The target is 4a-hydroxytetrahydrobiopterin dehydratase from Leptospira. The site runs from the end of a helix through a loop and along an exposed beta strand, and takes in part of the neighbouring strand.

Target sequence: MGSAPRLLSVEELRKELPQFWVIVNNMNEPKIQRIYNLKKYADCVSLVSDLGKLADEMDHHPEILLTYGSVKVEIFTHSLNGISNFDLEYAKSADRLFELNF

The starting design, a 76-residue minibinder: EIVLELEFNVGGKTYIMLVRLDESTSRDEALFRAEYIKEVVEQILELVEEDDYEAREKIEKAIRELERLIRELESQ

The two are predicted to dock like this:
């Protein structure tokens, strides 16, 4: 059996959350979010594609909003109604993907 | 070390934002982070109703704190 997600404490988030990610809590549904800014729309589309592939590889899927000049990524663990180690791992992997390719 | 922590409620959502400066975080990274967070806070301010004076004042204060942090980081 694969591992299960583990809910992160506030203390763990304050220590481990990647620097460009923020916490957004909507009616006790906490999520983490980052906005990636890219000048060309085509680069934003390419980033969305890469983020989608990452989501499939991890079997953990964010909401992704594509707009002109930006890509907003938001993720949490619905089954735990909170932010888990899976969300944190996705955020770290997304940042690495972005830094290496864009 | 967390050198700035912001928390405010807008539109029923609570935003929590952090700037860290430690052995793994360079001054340039912290500066870039502070500038990024300032842009996010400014965008949030655009979502606040113009007559919501209390919310606007809290967010504008946060922007001034970020501007102060940015100046401090630039002077190092």
């Amino acid at each position: 059996m694969g591992s299960a997600p583990r809910l992160l404490s506030v203390e763990e988030l304050r220590k481990e959350l990647p620097q460009f990610w923020v916490i957004v809590n909507n009616m006790n549904e906490p999520k983490i979010q980052r906005i990636y800014n890219l000048k060309k729309y085509a680069d934003c589309v390419s980033l969305v594609s890469d983020l989608g592939k990452l989501a499939d590889e991890m079997d953990h899927h964010p909401e992704i909003l594509l707009t002109y000049g930006s890509v907003k990524v938001e993720i949490f663990t619905h089954s735990l109604n909170g932010i888990s180690n899976f969300d944190l791992e996705y955020a770290k992997s997304a940042d690495r993907l972005f830094e290496l390719n864009f | 070390e967390i050198v700035l922590e912001l928390e405010f409620n807008v539109g029923g959502k609570t935003y929590i934002m952090l700037v860290r400066l430690d052995e793994s975080t360079s001054r340039d990274e912290a500066l870039f982070r502070a500038e990024y967070i300032k842009e996010v806070v400014e965008q949030i301010l655009e979502l606040v109703e113009e007559d919501d004076y209390e919310a606007r004042e809290k967010i504008e204060k946060a922007i001034r704190e970020l501007e102060r942090l940015i100046r401090e980081l630039e002077s190092q």

All structures and binding outcomes here are computed predictions, not measurements.

The binder's second strand pairs with the target's strand through backbone hydrogen bonds, from T14 to target N25 and from I16 to target I23. Its first helix sets F32, R33 and Y36 against target F20. Every substitution below is in the binder, and each variant is built on and compared with the running best, initially the starting design.

K13->F + R20->W is predicted to weaken binding. On the second strand, K13 rests against target V24 and N26, while R20 hydrogen bonds to target L17 and Q19. The variant has no reliable pose. Rigid aromatics may fit poorly where flexible, charged chains sat, but neither substitution can be singled out.

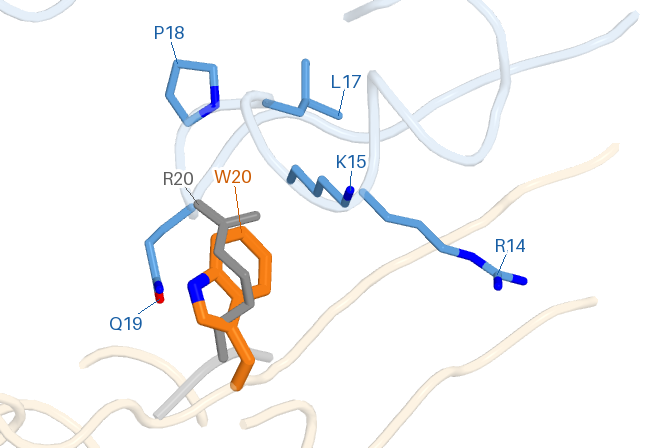
R20->W near target R14, L17 and Q19, with the old side chain gray, the new one orange and target residues blue. Dashes in these pictures mark polar contacts in a single prediction; the description keeps to bonds found in a majority of the models.

With L18->E + Y36->N, predicted binding is reduced. Strand residue L18 originally leans on target R14, and helix residue Y36 covers target F20 while hydrogen bonding to the backbone of target I35. The new contacts are uncertain, though both substitutions remove nonpolar surface that probably helps packing.

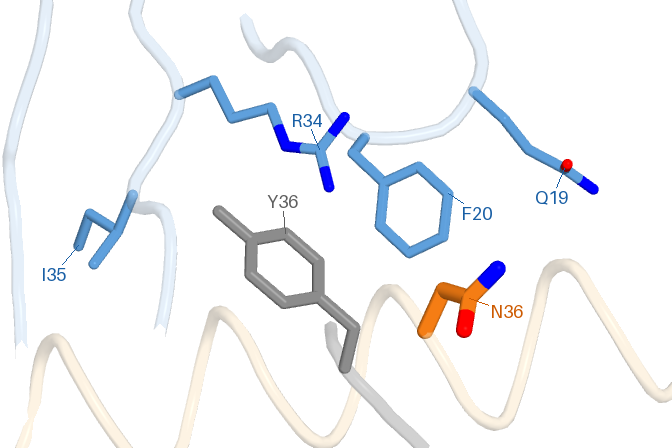
Y36->N beside target F20 and I35.

Predicted binding is weaker for F32->L + Y36->L. Both original rings lie against target F20, and the variant cannot be placed with confidence. Leucine remains hydrophobic but offers neither a flat ring nor a hydroxyl, so hydrophobicity alone seems insufficient for at least one of these positions.

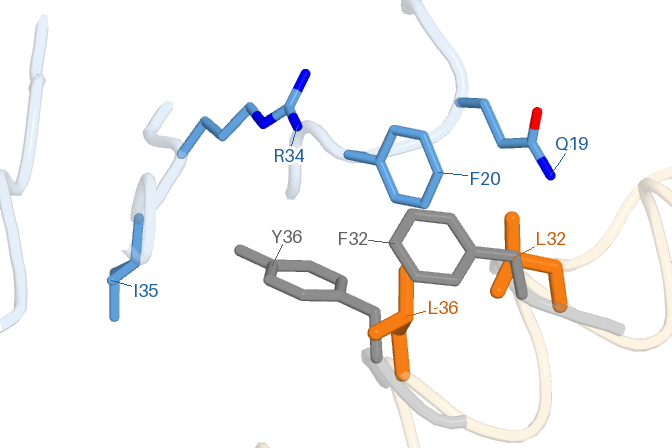
F32->L and Y36->L with target F20 and I35.

I2->Y + Y15->D reduces predicted binding. I2, on the first strand, contacts target R14, and Y15, on the second, contacts target V24. No dependable pose emerges. Putting a carboxylate beside a valine is a plausible cost, although the extra bulk at position 2 could also matter.

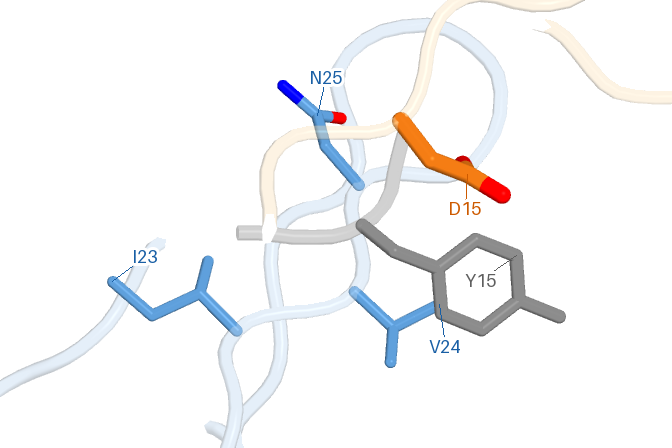
Y15->D, laid onto the earlier design's pose, near target I23, V24 and N25.

L18->M + Y53->H is predicted to strengthen binding, and this variant becomes the running best. M18 keeps the contact with target R14, and binder E5 now packs against that arginine too. Position 53, on the second helix, makes no consistent target contact before or after. Flexible methionine may settle better along the arginine's aliphatic stem, but its effect is not isolated.

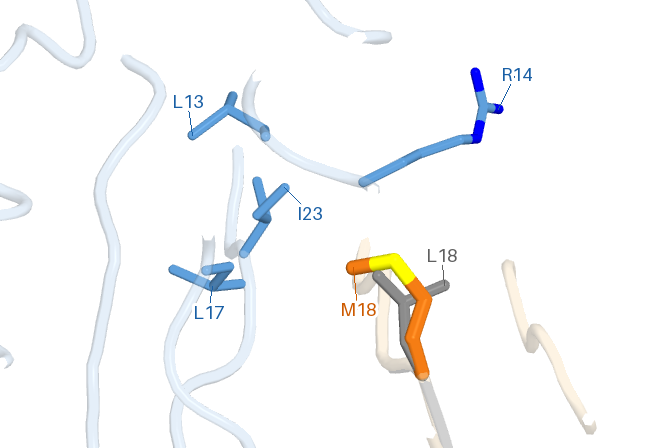
L18->M among target L13, R14, L17 and I23.

Y36->W makes predicted binding much weaker. In the running best, Y36 packs against target F20 and hydrogen bonds to the backbones of target F20 and I35. With tryptophan there is no trustworthy pose. The larger ring lacks the hydroxyl, suggesting that this spot needs tyrosine's particular shape and hydrogen bonding.

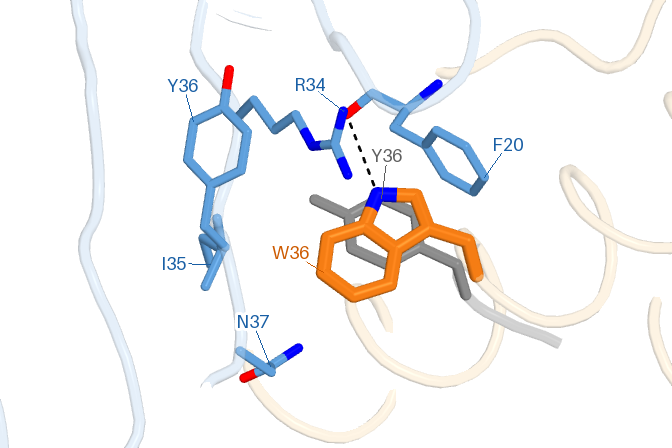
Binder Y36->W near target F20, R34 and I35.

For V19->F + R20->I, predicted binding is reduced. V19 only grazes target Q19, whereas R20 hydrogen bonds to the backbones of target R14 and L17 and, through its own backbone, to target Q19. The variant's placement is uncertain. Isoleucine's side chain cannot hydrogen bond, and phenylalanine may crowd its neighbours, so either could contribute.

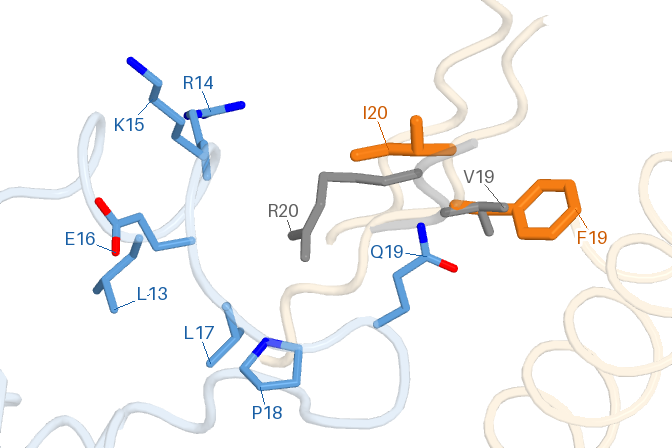
V19->F and R20->I beside target R14, L17 and Q19.

R33->F is predicted to weaken binding sharply. R33 lies across target Q19 and F20, and its replacement leaves no convincing pose. Another ring near F20 might look attractive, but phenylalanine probably cannot reproduce the reach and polar tip of arginine.

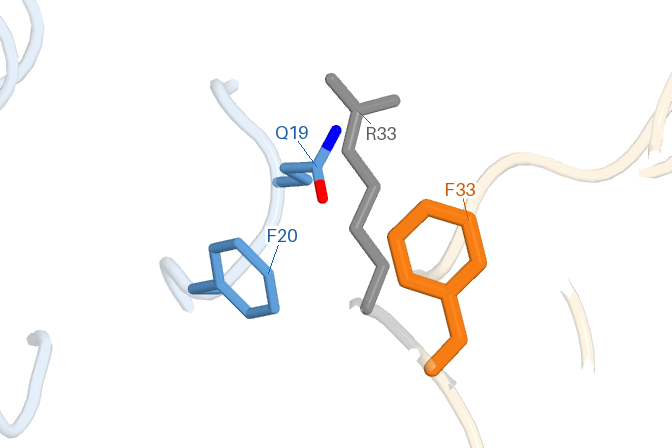
R33->F next to target Q19 and F20.

With I37->Y, predicted binding is much stronger, and the substitution is carried forward. On the first helix, isoleucine scarcely reaches target Q19 and V22. Tyrosine packs against target Q19 and F20 and hydrogen bonds to both Q19 and the F20 backbone, while binder Y36 gains packing against target I35. A longer side chain with a polar tip appears to suit a loop offering both packing surface and hydrogen bond partners.

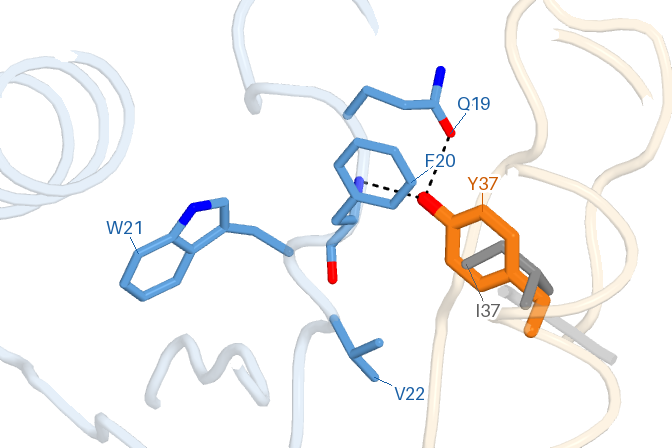
I37->Y with target Q19, F20, W21 and V22.

R20->D greatly reduces predicted binding. Arginine donates hydrogen bonds to the backbones of target R14 and L17, at the end of the target helix, and the aspartate variant has no reliable pose. A short side chain holding its charge close to the binder's strand may be hard to accommodate here.

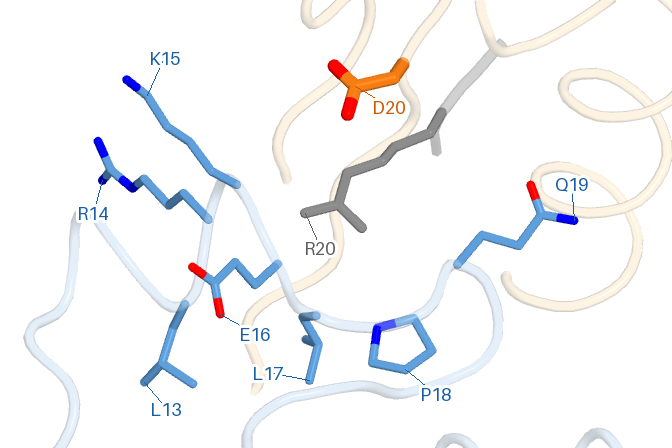
R20->D near target R14, L17 and Q19.

Predicted binding is far weaker after R33->M. Methionine still lies against target Q19 and F20, but binder E5 loses its packing against target R14, and the backbone of binder R20 loses its hydrogen bond to Q19. The local packing does not explain the drop; arginine's polar end may help position the wider interface.

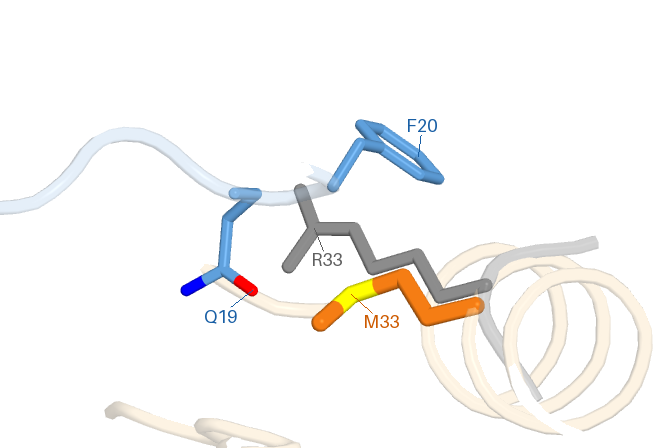
R33->M beside target Q19 and F20.

M18->F + V19->L improves predicted binding, and both substitutions join the running best. Like the methionine, F18 packs against target R14 and L17, and its backbone now hydrogen bonds to target Q19. Position 19 still only brushes Q19. Binder E5 loses its packing against R14, and binder R20 its bond to L17. The pair may seat the strand better overall, though the credit cannot be divided.

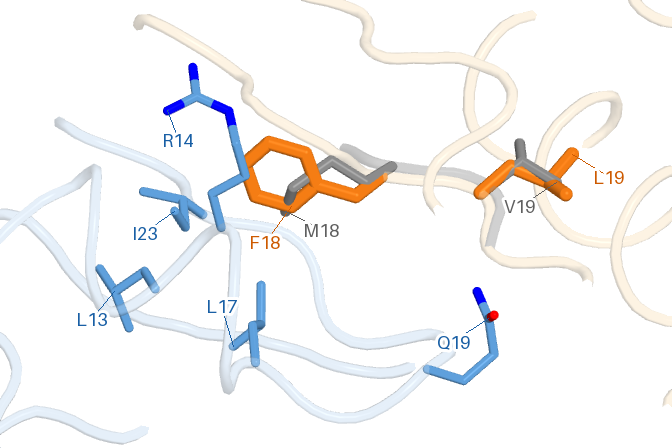
M18->F and V19->L with target R14, L17 and Q19.

T14->Q + R20->E leaves predicted binding essentially unchanged, so the running best stays. Q14 retains the backbone pairing with target N25. E20 gives up the bond to the target R14 backbone, but keeps its own backbone bond to target Q19 and packs against that residue. Binder R33 loses a hydrogen bond to Q19, and binder Y37 its packing there. Glutamate's extra length may explain the contrast with aspartate, although the surrounding binder sequence also differs.

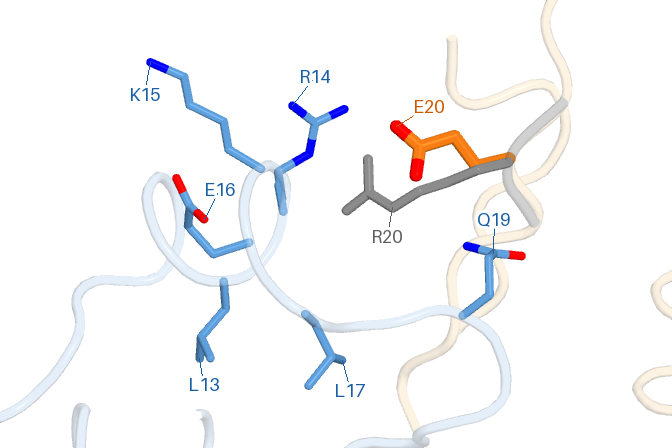
R20->E near target R14, L17 and Q19.

I16->M + Y36->L is predicted to weaken binding greatly. M16 preserves both pairing and packing with target I23. L36 still touches target F20, but loses the hydrogen bonds to the target backbone and the packing against target I35. Binder F18 and Y37 also lose their bonds to target Q19, despite some new contacts elsewhere. The pattern points toward position 36 without proving that M16 is harmless.

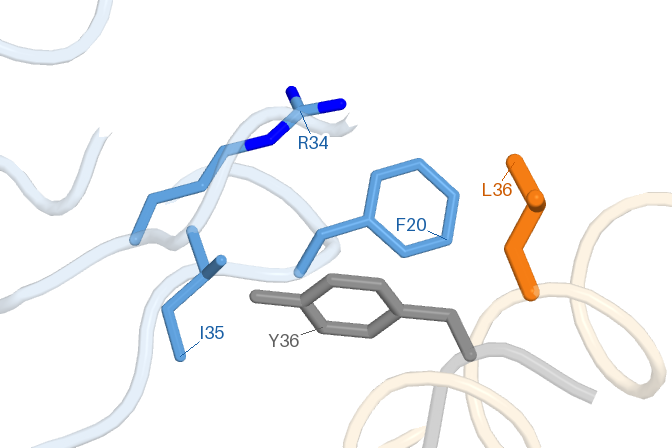
Y36->L with target F20, R34 and I35.

Predicted binding is about the same with R20->E + F32->L, which is not kept. E20 again trades the bond to target R14 for packing against target Q19, with the same losses at binder R33 and Y37. L32 maintains contact with target F20. A ring therefore seems optional at 32, which casts suspicion on position 36 in the earlier double leucine variant.

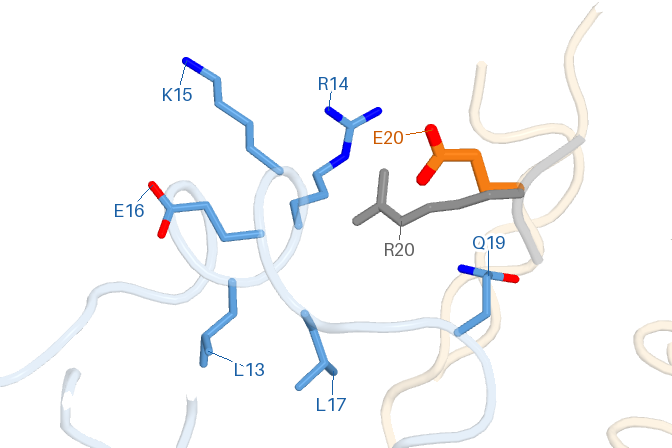
R20->E alongside target R14, L17 and Q19.

Y37->Q leaves predicted binding much weaker. Glutamine still hydrogen bonds to target Q19, but loses the packing against Q19 and target F20 and the bond to the F20 backbone. Binder R33 and Y36 lose contacts too. Gains along the binder's strand do not compensate, suggesting that the tyrosine supports this whole helix patch.

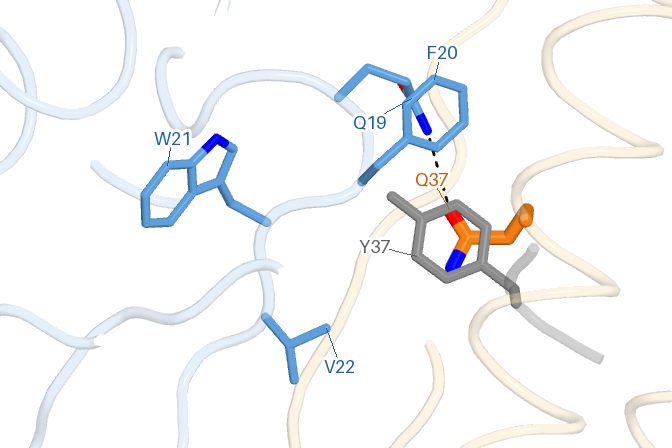
Y37->Q near target Q19, F20 and V22.

K13->R makes no appreciable difference to predicted binding, and lysine is retained. Arginine stays against target N26 but no longer packs against target V24. Either long, positively charged side chain seems acceptable at this end of the strand.

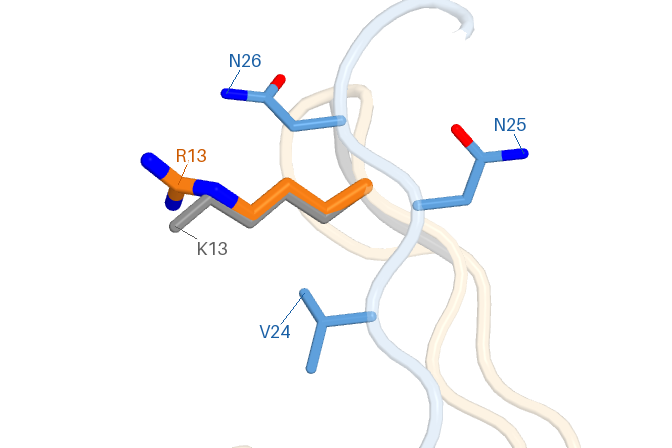
K13->R beside target V24, N25 and N26.

With G12->R + Y37->L, predicted binding is reduced. Loop residue G12 only skims target N25, N26 and M27, whereas R12 packs against M27 and pairs with its backbone. L37, however, has no lasting target contact, losing the tyrosine's hold on target Q19 and F20, and binder R33 and Y36 again shed contacts. The loss at the helix probably outweighs any gain in the loop.

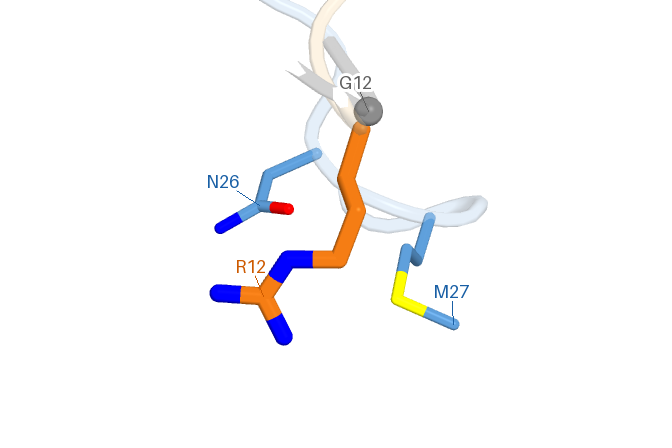
G12->R next to target N26 and M27.

I16->K + Y37->Q is predicted to weaken binding substantially. I16 pairs with and packs against target I23, Y37 engages target Q19 and F20, and the variant has no credible pose. Glutamine at 37 is already very costly alone, so any added penalty from lysine beside the nonpolar I23 is unresolved.

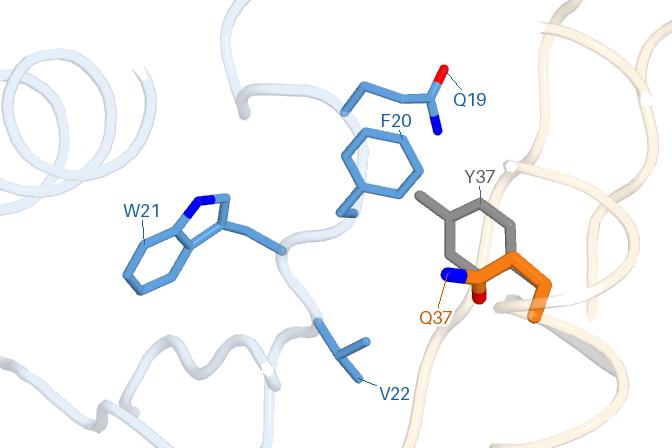
Y37->Q, laid onto the earlier design's pose, with target Q19 and F20.

The best design overall carries L18->F + V19->L + I37->Y + Y53->H, and its predicted binding is much stronger than that of the starting design.

Final sequence: EIVLELEFNVGGKTYIMFLRLDESTSRDEALFRAEYYKEVVEQILELVEEDDHEAREKIEKAIRELERLIRELESQ

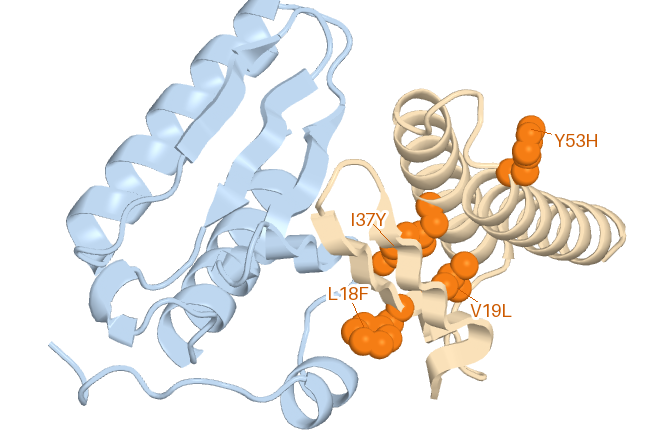
The whole final complex, with the target pale blue, the binder pale orange and side chains that differ from the start as orange spheres.

For this target, the predictions favor a binder that pairs with the exposed strand and presses a helix against target Q19 and F20. On that helix they favor arginine at 33 and tyrosines at 36 and 37, all side chains that combine packing surface with a hydrogen bonding tip. Tyrosine at 37 gives the clearest single gain, while position 32 appears to accept phenylalanine or leucine.

On the binder's strand, the favored design keeps backbone pairing at 14 and 16, nonpolar packing from 15 through 17, and a large hydrophobic residue at 18 against target R14 and L17, with F18 alongside L19 the best combination tried. Position 13 takes lysine or arginine. Position 20 takes arginine or, in the later paired variants, glutamate.

The predictions argue against aspartate at 20, phenylalanine or methionine at 33, and every tested replacement of the tyrosines at 36 and 37. Around the target's loop, they disfavor side chains that supply only the packing or only the hydrogen bond.